Fitting a nanobody to a bacterial 4,5-dioxygenase

An arginine reaches out from a strand of this bacterial 4,5-dioxygenase, putting a positive charge between a cluster of histidines and a patch of small and hydrophobic residues. Here we follow a nanobody aimed at that surface through a series of mutants, each compared with the working design, the best so far. All structures and binding changes are a computational model's predictions, not observations.

The target sequence: MTVVFHNIAVIRGYRAHVCFDPSTRATALAVRQALTGCFAVQVGVFHDGPGGPHSSGSFQLGFTPGQFDHVVPWLMLNRQGLDVLVHPLTGDEAGDHVHRAMWLGTPQPLDIDFLRSLPAAAAARSESQPALLTQDSCND

The starting nanobody: QVQLVESGGGLVQPGRSLRLSCAASGYDLEFADVAWYRQAPGKQRELVASIFTFLDDNYADSVKGRFTISRDNGKNTVYLQMNSLKPEDTAVYYCNVREWNYWGQGTQVTVSS

Backbone model:
């Protein structure tokens, strides 16, 4: 078995999904407002209940690799007990949420069938290319 | 309530152009991952073009150089400019917002003489 390492430069962006329920909705709004005041992040739609792969309310934000080491620590300190899913954007939505994700707090159930049902999209950089097996660089 | 409405389809002769529009209400497309798909009768839906946040725009090989995807955030709209249309481009074209798998109802494009 040959171990393959991917170059992290293929990650051009990240998403965080901040989860909440009706009792924490006001907290989620406060966290969202504070994030937009601190960082130039992309802020997605605020969903009051289950939607997409999420079993609860959530809002999402997008940020660059250059912002990762500020946004993620801010969430570690300031998520106010909300559970947060953080994952890269590689074009493989299911893999990004399951295999390449981290949770701040308690992992929440995800609708994996929803993620697998997403239509084929732009290919992410893939570990399947044989030529890339001869150069598994860490950073470029 | 999120709605996606495709428009701009029609019947055109080979070699002509059309511009499809995907207008959103209830959802901000500015940072959304948006793609155009098409489905010919009896075939599976296939990716045509995508404009994803943080990724390069992508195109199916069969449309590269002929089609261009773009967005106009002021109108909350994503476009598909289709040049040099061929009969094999005949399909219903659908707009998709990937994050939540939102779909429009589609717009028919028919290319025939």
């Amino acid at each position: 078995m040959t171990v393959v390492f991917h170059n992290i430069a293929v990650i051009r962006g990240y998403r965080a999904h901040v989860c909440f329920d009706p009792s924490t909705r006001a907290t989620a709004l406060a966290v969202r407002q504070a994030l937009t005041g601190c960082f130039a992040v992309q802020v997605g739609v605020f969903h009051d209940g289950p939607g997409g792969p999420h079993s609860s309310g959530s809002f999402q934000l997008g940020f660059t690799p250059g912002q990762f080491d500020h946004v993620v620590p801010w969430l570690m300190l300031n998520r106010q007990g909300l559970d947060v899913l953080v994952h890269p954007l590689t074009g493989d939505e299911a893999g990004d949420h399951v295999h390449r994700a981290m949770w701040l707090g308690t992992p929440q159930p995800l609708d994996i069938d929803f993620l697998r049902s997403l239509p084929a999209a732009a290919a992410a950089r893939s570990e399947s290319q044989p030529a890339l097996l001869t150069q598994d660089s860490c950073n470029d | 309530q999120v709605q996606l409405v495709e428009s701009g389809g029609g019947l055109v002769q080979p070699g002509r152009s059309l511009r499809l529009s995907c207008a959103a209400s209830g959802y901000d497309l500015e940072f959304a991952d948006v793609a155009w798909y098409r489905q010919a009768p009896g075939k599976q839906r296939e990716l045509v073009a995508s404009i994803f946040t943080f990724l390069d725009d992508n195109y199916a090989d069969s449309v590269k150089g002929r089609f261009t995807i773009s967005r106009d955030n002021g109108k909350n709209t994503v476009y598909l400019q289709m040049n040099s249309l061929k009969p094999e481009d005949t399909a219903v074209y659908y707009c998709n917002v990937r994050e939540w798998n939102y779909w429009g109802q589609g717009t028919q494009v028919t290319v025939s003489s």

Numbering runs sequentially along each chain, without an antibody scheme. The arginine is the target's R15, and every substitution is in the nanobody.

The first mutant changes D to S at position 33 in CDR1, where the aspartate forms a salt bridge with the target's R15. This is predicted to weaken binding greatly, and D33 stays. The model cannot place the mutant with confidence. Serine is uncharged, so losing the arginine's partner is the likely cause.

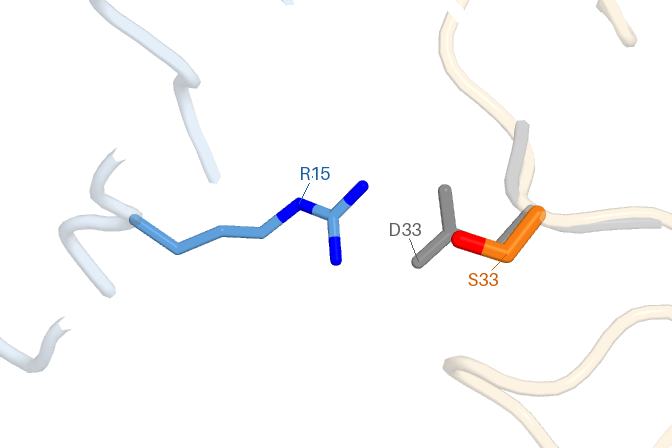
D to S at position 33 beside target R15, laid onto the earlier pose, with the old side chain gray, the new one orange and target residues blue. Here and below, any dashes link polar atoms that lie close in one sampled model; the discussion ignores those that don't recur across predictions.

Next come Y to E at position 27 in CDR1, and F to L at 52 and N to S at 58 in CDR2. Y27 rests on the target's V45 and F52 on A121, while N58 grazes A122 and A123. The calculation favors the trio, which becomes the working design. E27 and L52 keep their predecessors' partners, and S58 settles against A122 and hydrogen-bonds to the A123 backbone. New hydrogen bonds also reach the target's R15, P119 and A121. A closer fit may explain the gain, though no single substitution can claim it.

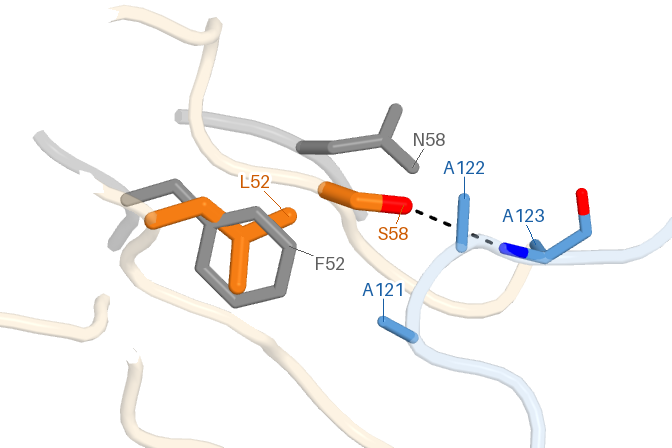
N to S at position 58 and F to L at 52, with target A121, A122 and A123.

In CDR3, E99 lies against the target's P53 and hydrogen-bonds to H54. Changing E to Y at position 99 is expected to enhance affinity, and it is carried forward. The tyrosine packs among the target's H17, P53, H54 and H97 and hydrogen-bonds to those histidines. A broad ring with a polar tip probably suits this cluster well enough to outweigh some lost framework contacts.

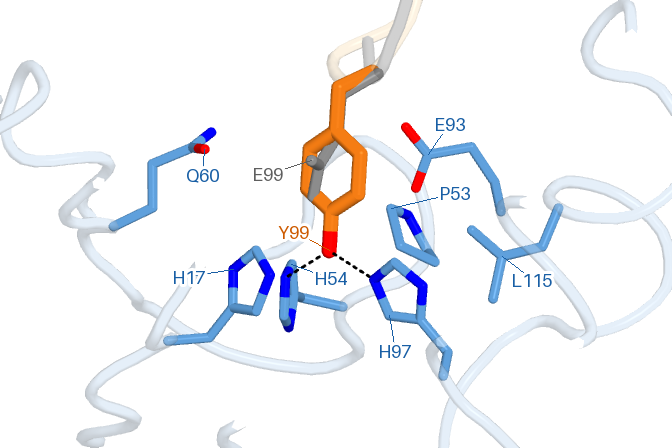
E to Y at position 99, with target H17, P53, H54 and H97.

Back in CDR1, D to S at position 28 replaces a residue that only brushes the target's V45. The calculation disfavors it, so D28 remains. Serine makes the same faint contact, which explains little, although neighboring E27 loses a hydrogen bond it has been making to the target's H47.

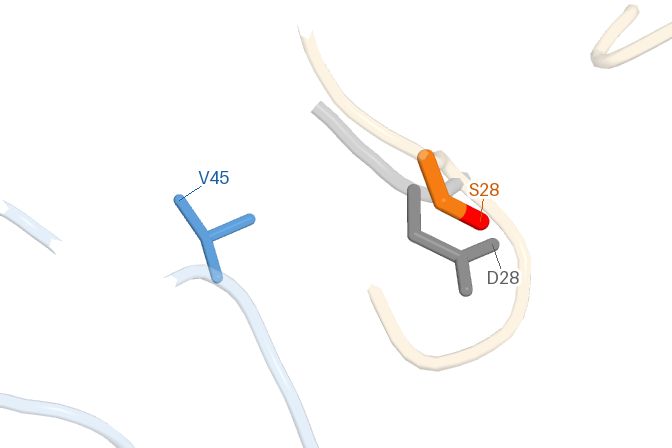
D to S at position 28, near target V45.

D56 in CDR2 forms a salt bridge with the target's R12 and touches A124. With D to I at position 56, binding is predicted to weaken, and the aspartate is kept. Isoleucine lies against R12 but cannot answer its charge, which is probably the main cost. Some CDR3 contacts with the target's H17 and H47 go as well.

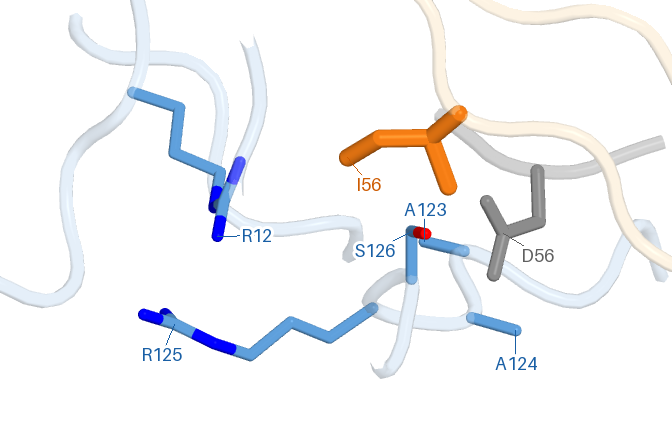
D to I at position 56, with target R12 and A123 through S126.

Another mutant combines E to D at position 27, F to L at 31 and Y to N at 102. E27 touches the target's V45 and H47, F31 rests on Q42, and Y102 packs against and hydrogen-bonds to H47. Affinity is expected to fall sharply, and none is adopted. No reliable pose emerges. All three side chains shrink and may no longer reach their partners, but their effects cannot be separated.

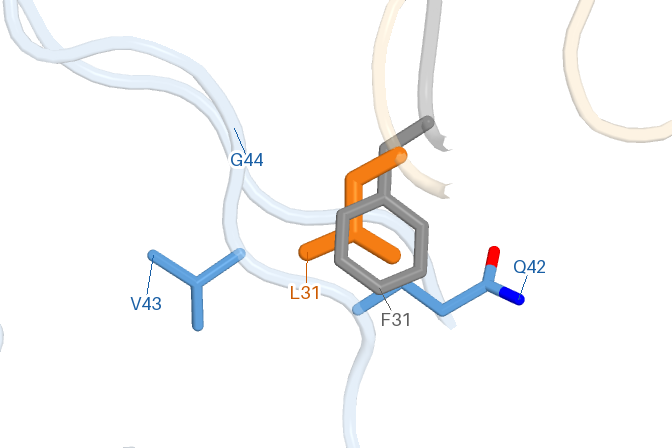
F to L at position 31, with target Q42, V43 and G44.

L to G at position 55 is paired with Y to D at 102. L55 in CDR2 skims the target's R12, L89, T90, G91 and A121, while Y102 sits on H47. The calculation strongly disfavors the pair, leaving the working design unchanged. Neither new residue holds a steady contact, the nanobody shifts, and D56 loses its salt bridge to the target's R12. Either the lost ring or a more flexible CDR2 could be responsible.

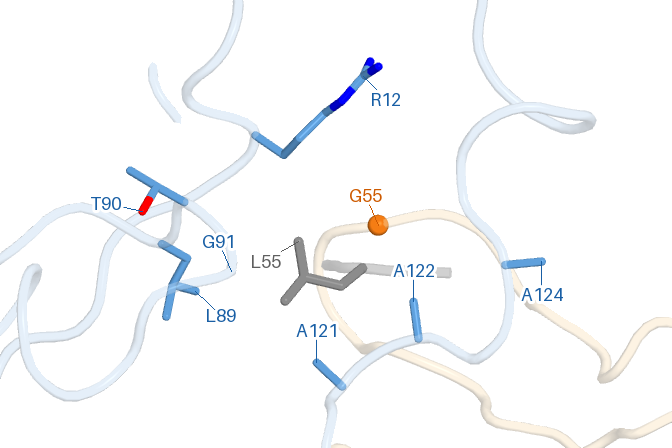
L to G at position 55, with target R12, L89, T90, G91 and A121.

Within CDR2, T to S at position 53 accompanies L to V at 55. T53 has only marginal contact with the target's R15 and Q42, and L55 is similarly loose. This mutant is predicted to weaken binding and is set aside. S53 hydrogen-bonds to R15 and V55 packs on G91, but between them F54 loses the target's Q42, G62 and F63. The seating of that ring seems to matter more than the new contacts.

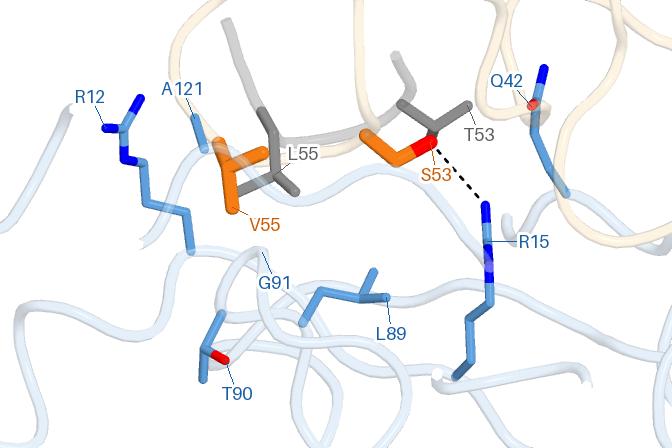
T to S at position 53 and L to V at 55, with target R12, R15, Q42 and G91.

W100 in CDR3 spreads over the target's H47, G51 and H54. Substituting W to N at position 100 is expected to reduce affinity, so the tryptophan stays. Asparagine keeps H47 and hydrogen-bonds to it, but no longer reaches G51 or H54. One polar bond apparently does not replace the area covered by a large, flat ring.

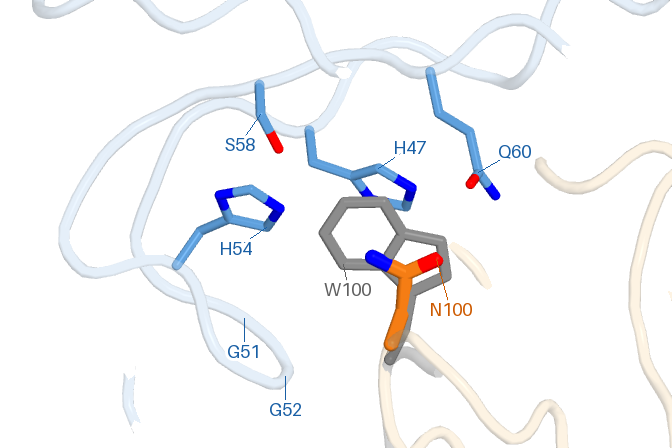
W to N at position 100, with target H47, G51 and H54.

On its own, L to F at position 55 alters the residue that skims the target's R12, L89 to G91 and A121. Predicted binding is essentially unchanged, and L55 is retained. Phenylalanine packs more fully on those same residues, so there is room for bulk here, but the extra contact brings no evident reward.

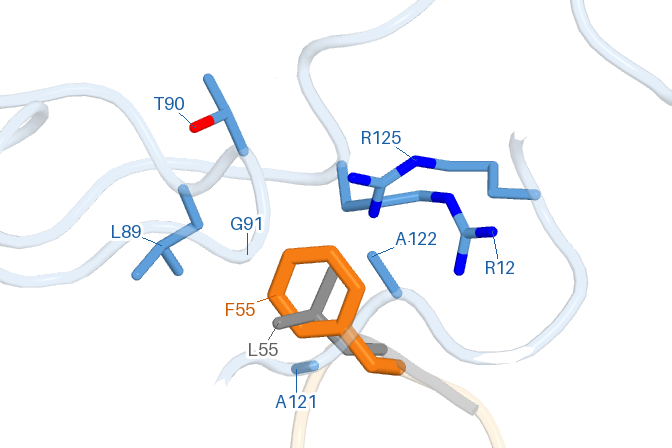
L to F at position 55, with target R12, L89, T90, G91 and A121.

The next mutant has F to G at position 31, D to T at 33 and L to S at 55. F31 rests on the target's Q42, D33 pairs with R15 while sitting near the like-charged E93, and L55 makes only light contact. Binding is predicted to weaken greatly, and all three are dropped. The backbone of G31 hydrogen-bonds to R15, but T33 merely grazes A121 and S55 finds no steady partner. The pose moves, and both arginine salt bridges are gone. Losing D33 is a plausible contributor, as with serine earlier.

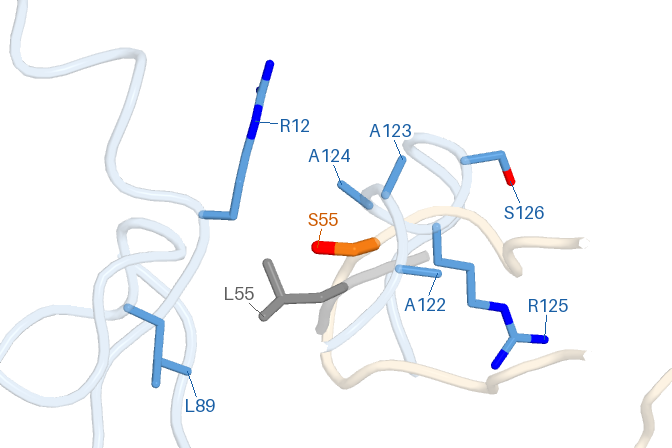
L to S at position 55, with target R12, L89 and A122 through S126.

G to Y at position 26, L to V at 55 and D to G at 56 arrive together. G26 just reaches the target's V45, L55 skims the L89 loop, and D56 pairs with R12. The combination is strongly disfavored by the calculation and goes no further. Y26 packs on V45, but V55 and G56 hardly meet the target, and F54 comes away from Q42 and G62. The missing salt bridge and looser ring probably both count.

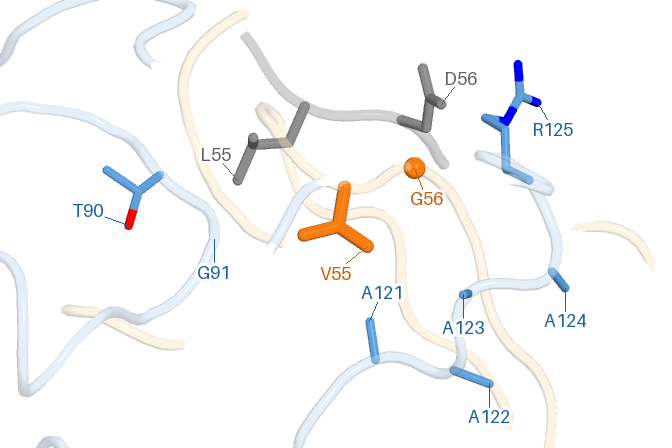
L to V at position 55 and D to G at 56, with target T90, G91 and A121 through R125.

D to Y at position 28 and L to I at 55 replace residues lightly touching the target's V45 and L89 loop, respectively. The expected result is reduced affinity, so neither is kept. Y28 packs on the target's G44 and V45, and I55 on L132, yet F54 again loses Q42 and G62. Isoleucine and valine both branch near the backbone and may unsettle their neighbor, although neither is tested alone.

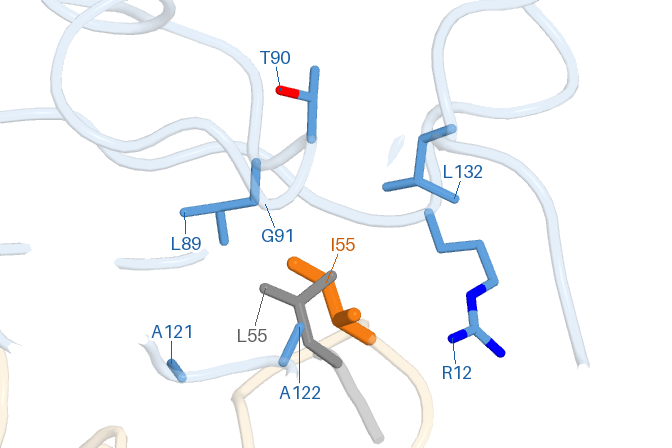
L to I at position 55, with target R12, L89 through G91 and L132.

In CDR3, one mutant makes R to M at position 98, Y to L at 99 and W to Y at 100. R98 hydrogen-bonds to the target's P119 backbone, Y99 fills the histidine cluster, and W100 covers H47, G51 and H54. The model predicts much weaker binding, and the loop stays as it is. Y100 keeps the tryptophan's partners and adds a hydrogen bond to the target's S58. M98 still touches P119 and L99 keeps only P53, and neither side chain can make the old hydrogen bonds, which likely explains much of the loss.

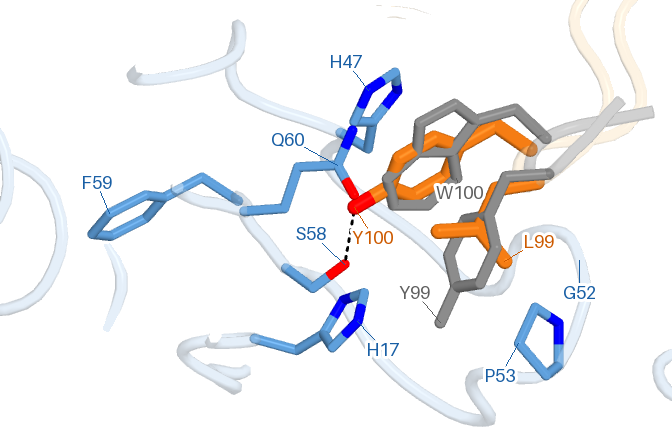
Y to L at position 99 and W to Y at 100, with target H17, H47, P53 and S58.

F to Y at position 31 comes with F to D at 54. F31 lies on the target's Q42, and F54 nestles among R12, G13, Q42, G62, F63 and L89. Affinity is expected to drop steeply, so both phenylalanines remain. Y31 keeps Q42 and adds a hydrogen bond, but D54 only brushes the target's R12 and R125. The nanobody shifts and loses its salt bridges to R12 and R15. A small charged group is probably a poor fit for the pocket the ring occupied.

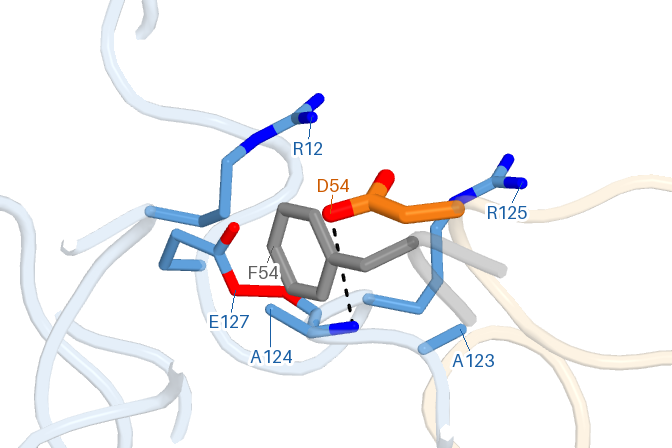
F to D at position 54, with the old binder laid onto the new pose, near target R12 and R125.

L to F at position 52 is combined with Y to F at 102. L52 by now only grazes the target's A121, while Y102 packs against and hydrogen-bonds to H47. The pair is predicted to strengthen binding and becomes the working design. F52, the original residue, packs on A121, F102 stays against H47 without the hydroxyl, and the F31 backbone gains a hydrogen bond to the target's R15. Ring packing appears sufficient at 102, though either substitution could supply the gain.

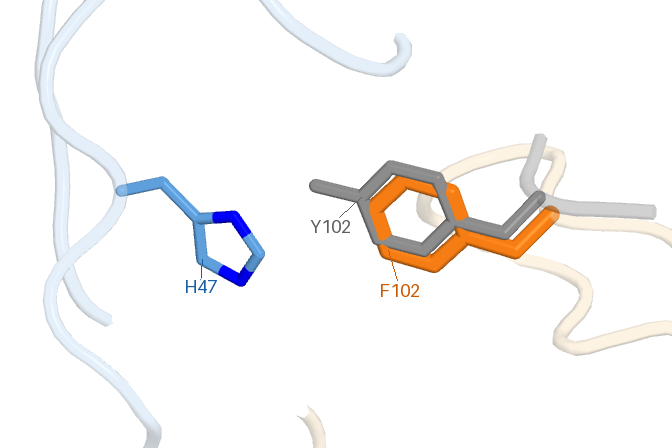
Y to F at position 102, beside target H47.

That mutant is the best overall, with a confidently modelled interface and much stronger predicted binding than the start. It carries Y to E at position 27, N to S at 58, E to Y at 99 and Y to F at 102.

Its sequence: QVQLVESGGGLVQPGRSLRLSCAASGEDLEFADVAWYRQAPGKQRELVASIFTFLDDSYADSVKGRFTISRDNGKNTVYLQMNSLKPEDTAVYYCNVRYWNFWGQGTQVTVSS

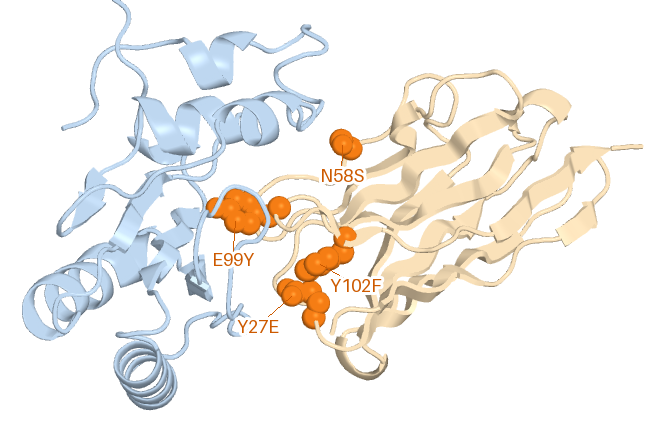
The final complex, with the target pale blue, the nanobody pale orange and side chains that differ from the start as orange spheres.

For this target, the predictions favor acidic side chains at nanobody positions 33 and 56, facing the target's R15 and R12. They favor tyrosine at 99 among the target's histidines and a large ring at 100 across H47, G51 and H54. With less certainty, since these change only in combination, they favor phenylalanine at 54 in the pocket by the target's F63 and L89, and rings at 31, 52 and 102 against Q42, A121 and H47. Position 55 accepts leucine or phenylalanine, and aspartate is preferred to serine at 28. The things to avoid are neutralizing the arginines' partners, swapping rings for small polar groups, and buying peripheral contacts at the cost of unseating F54.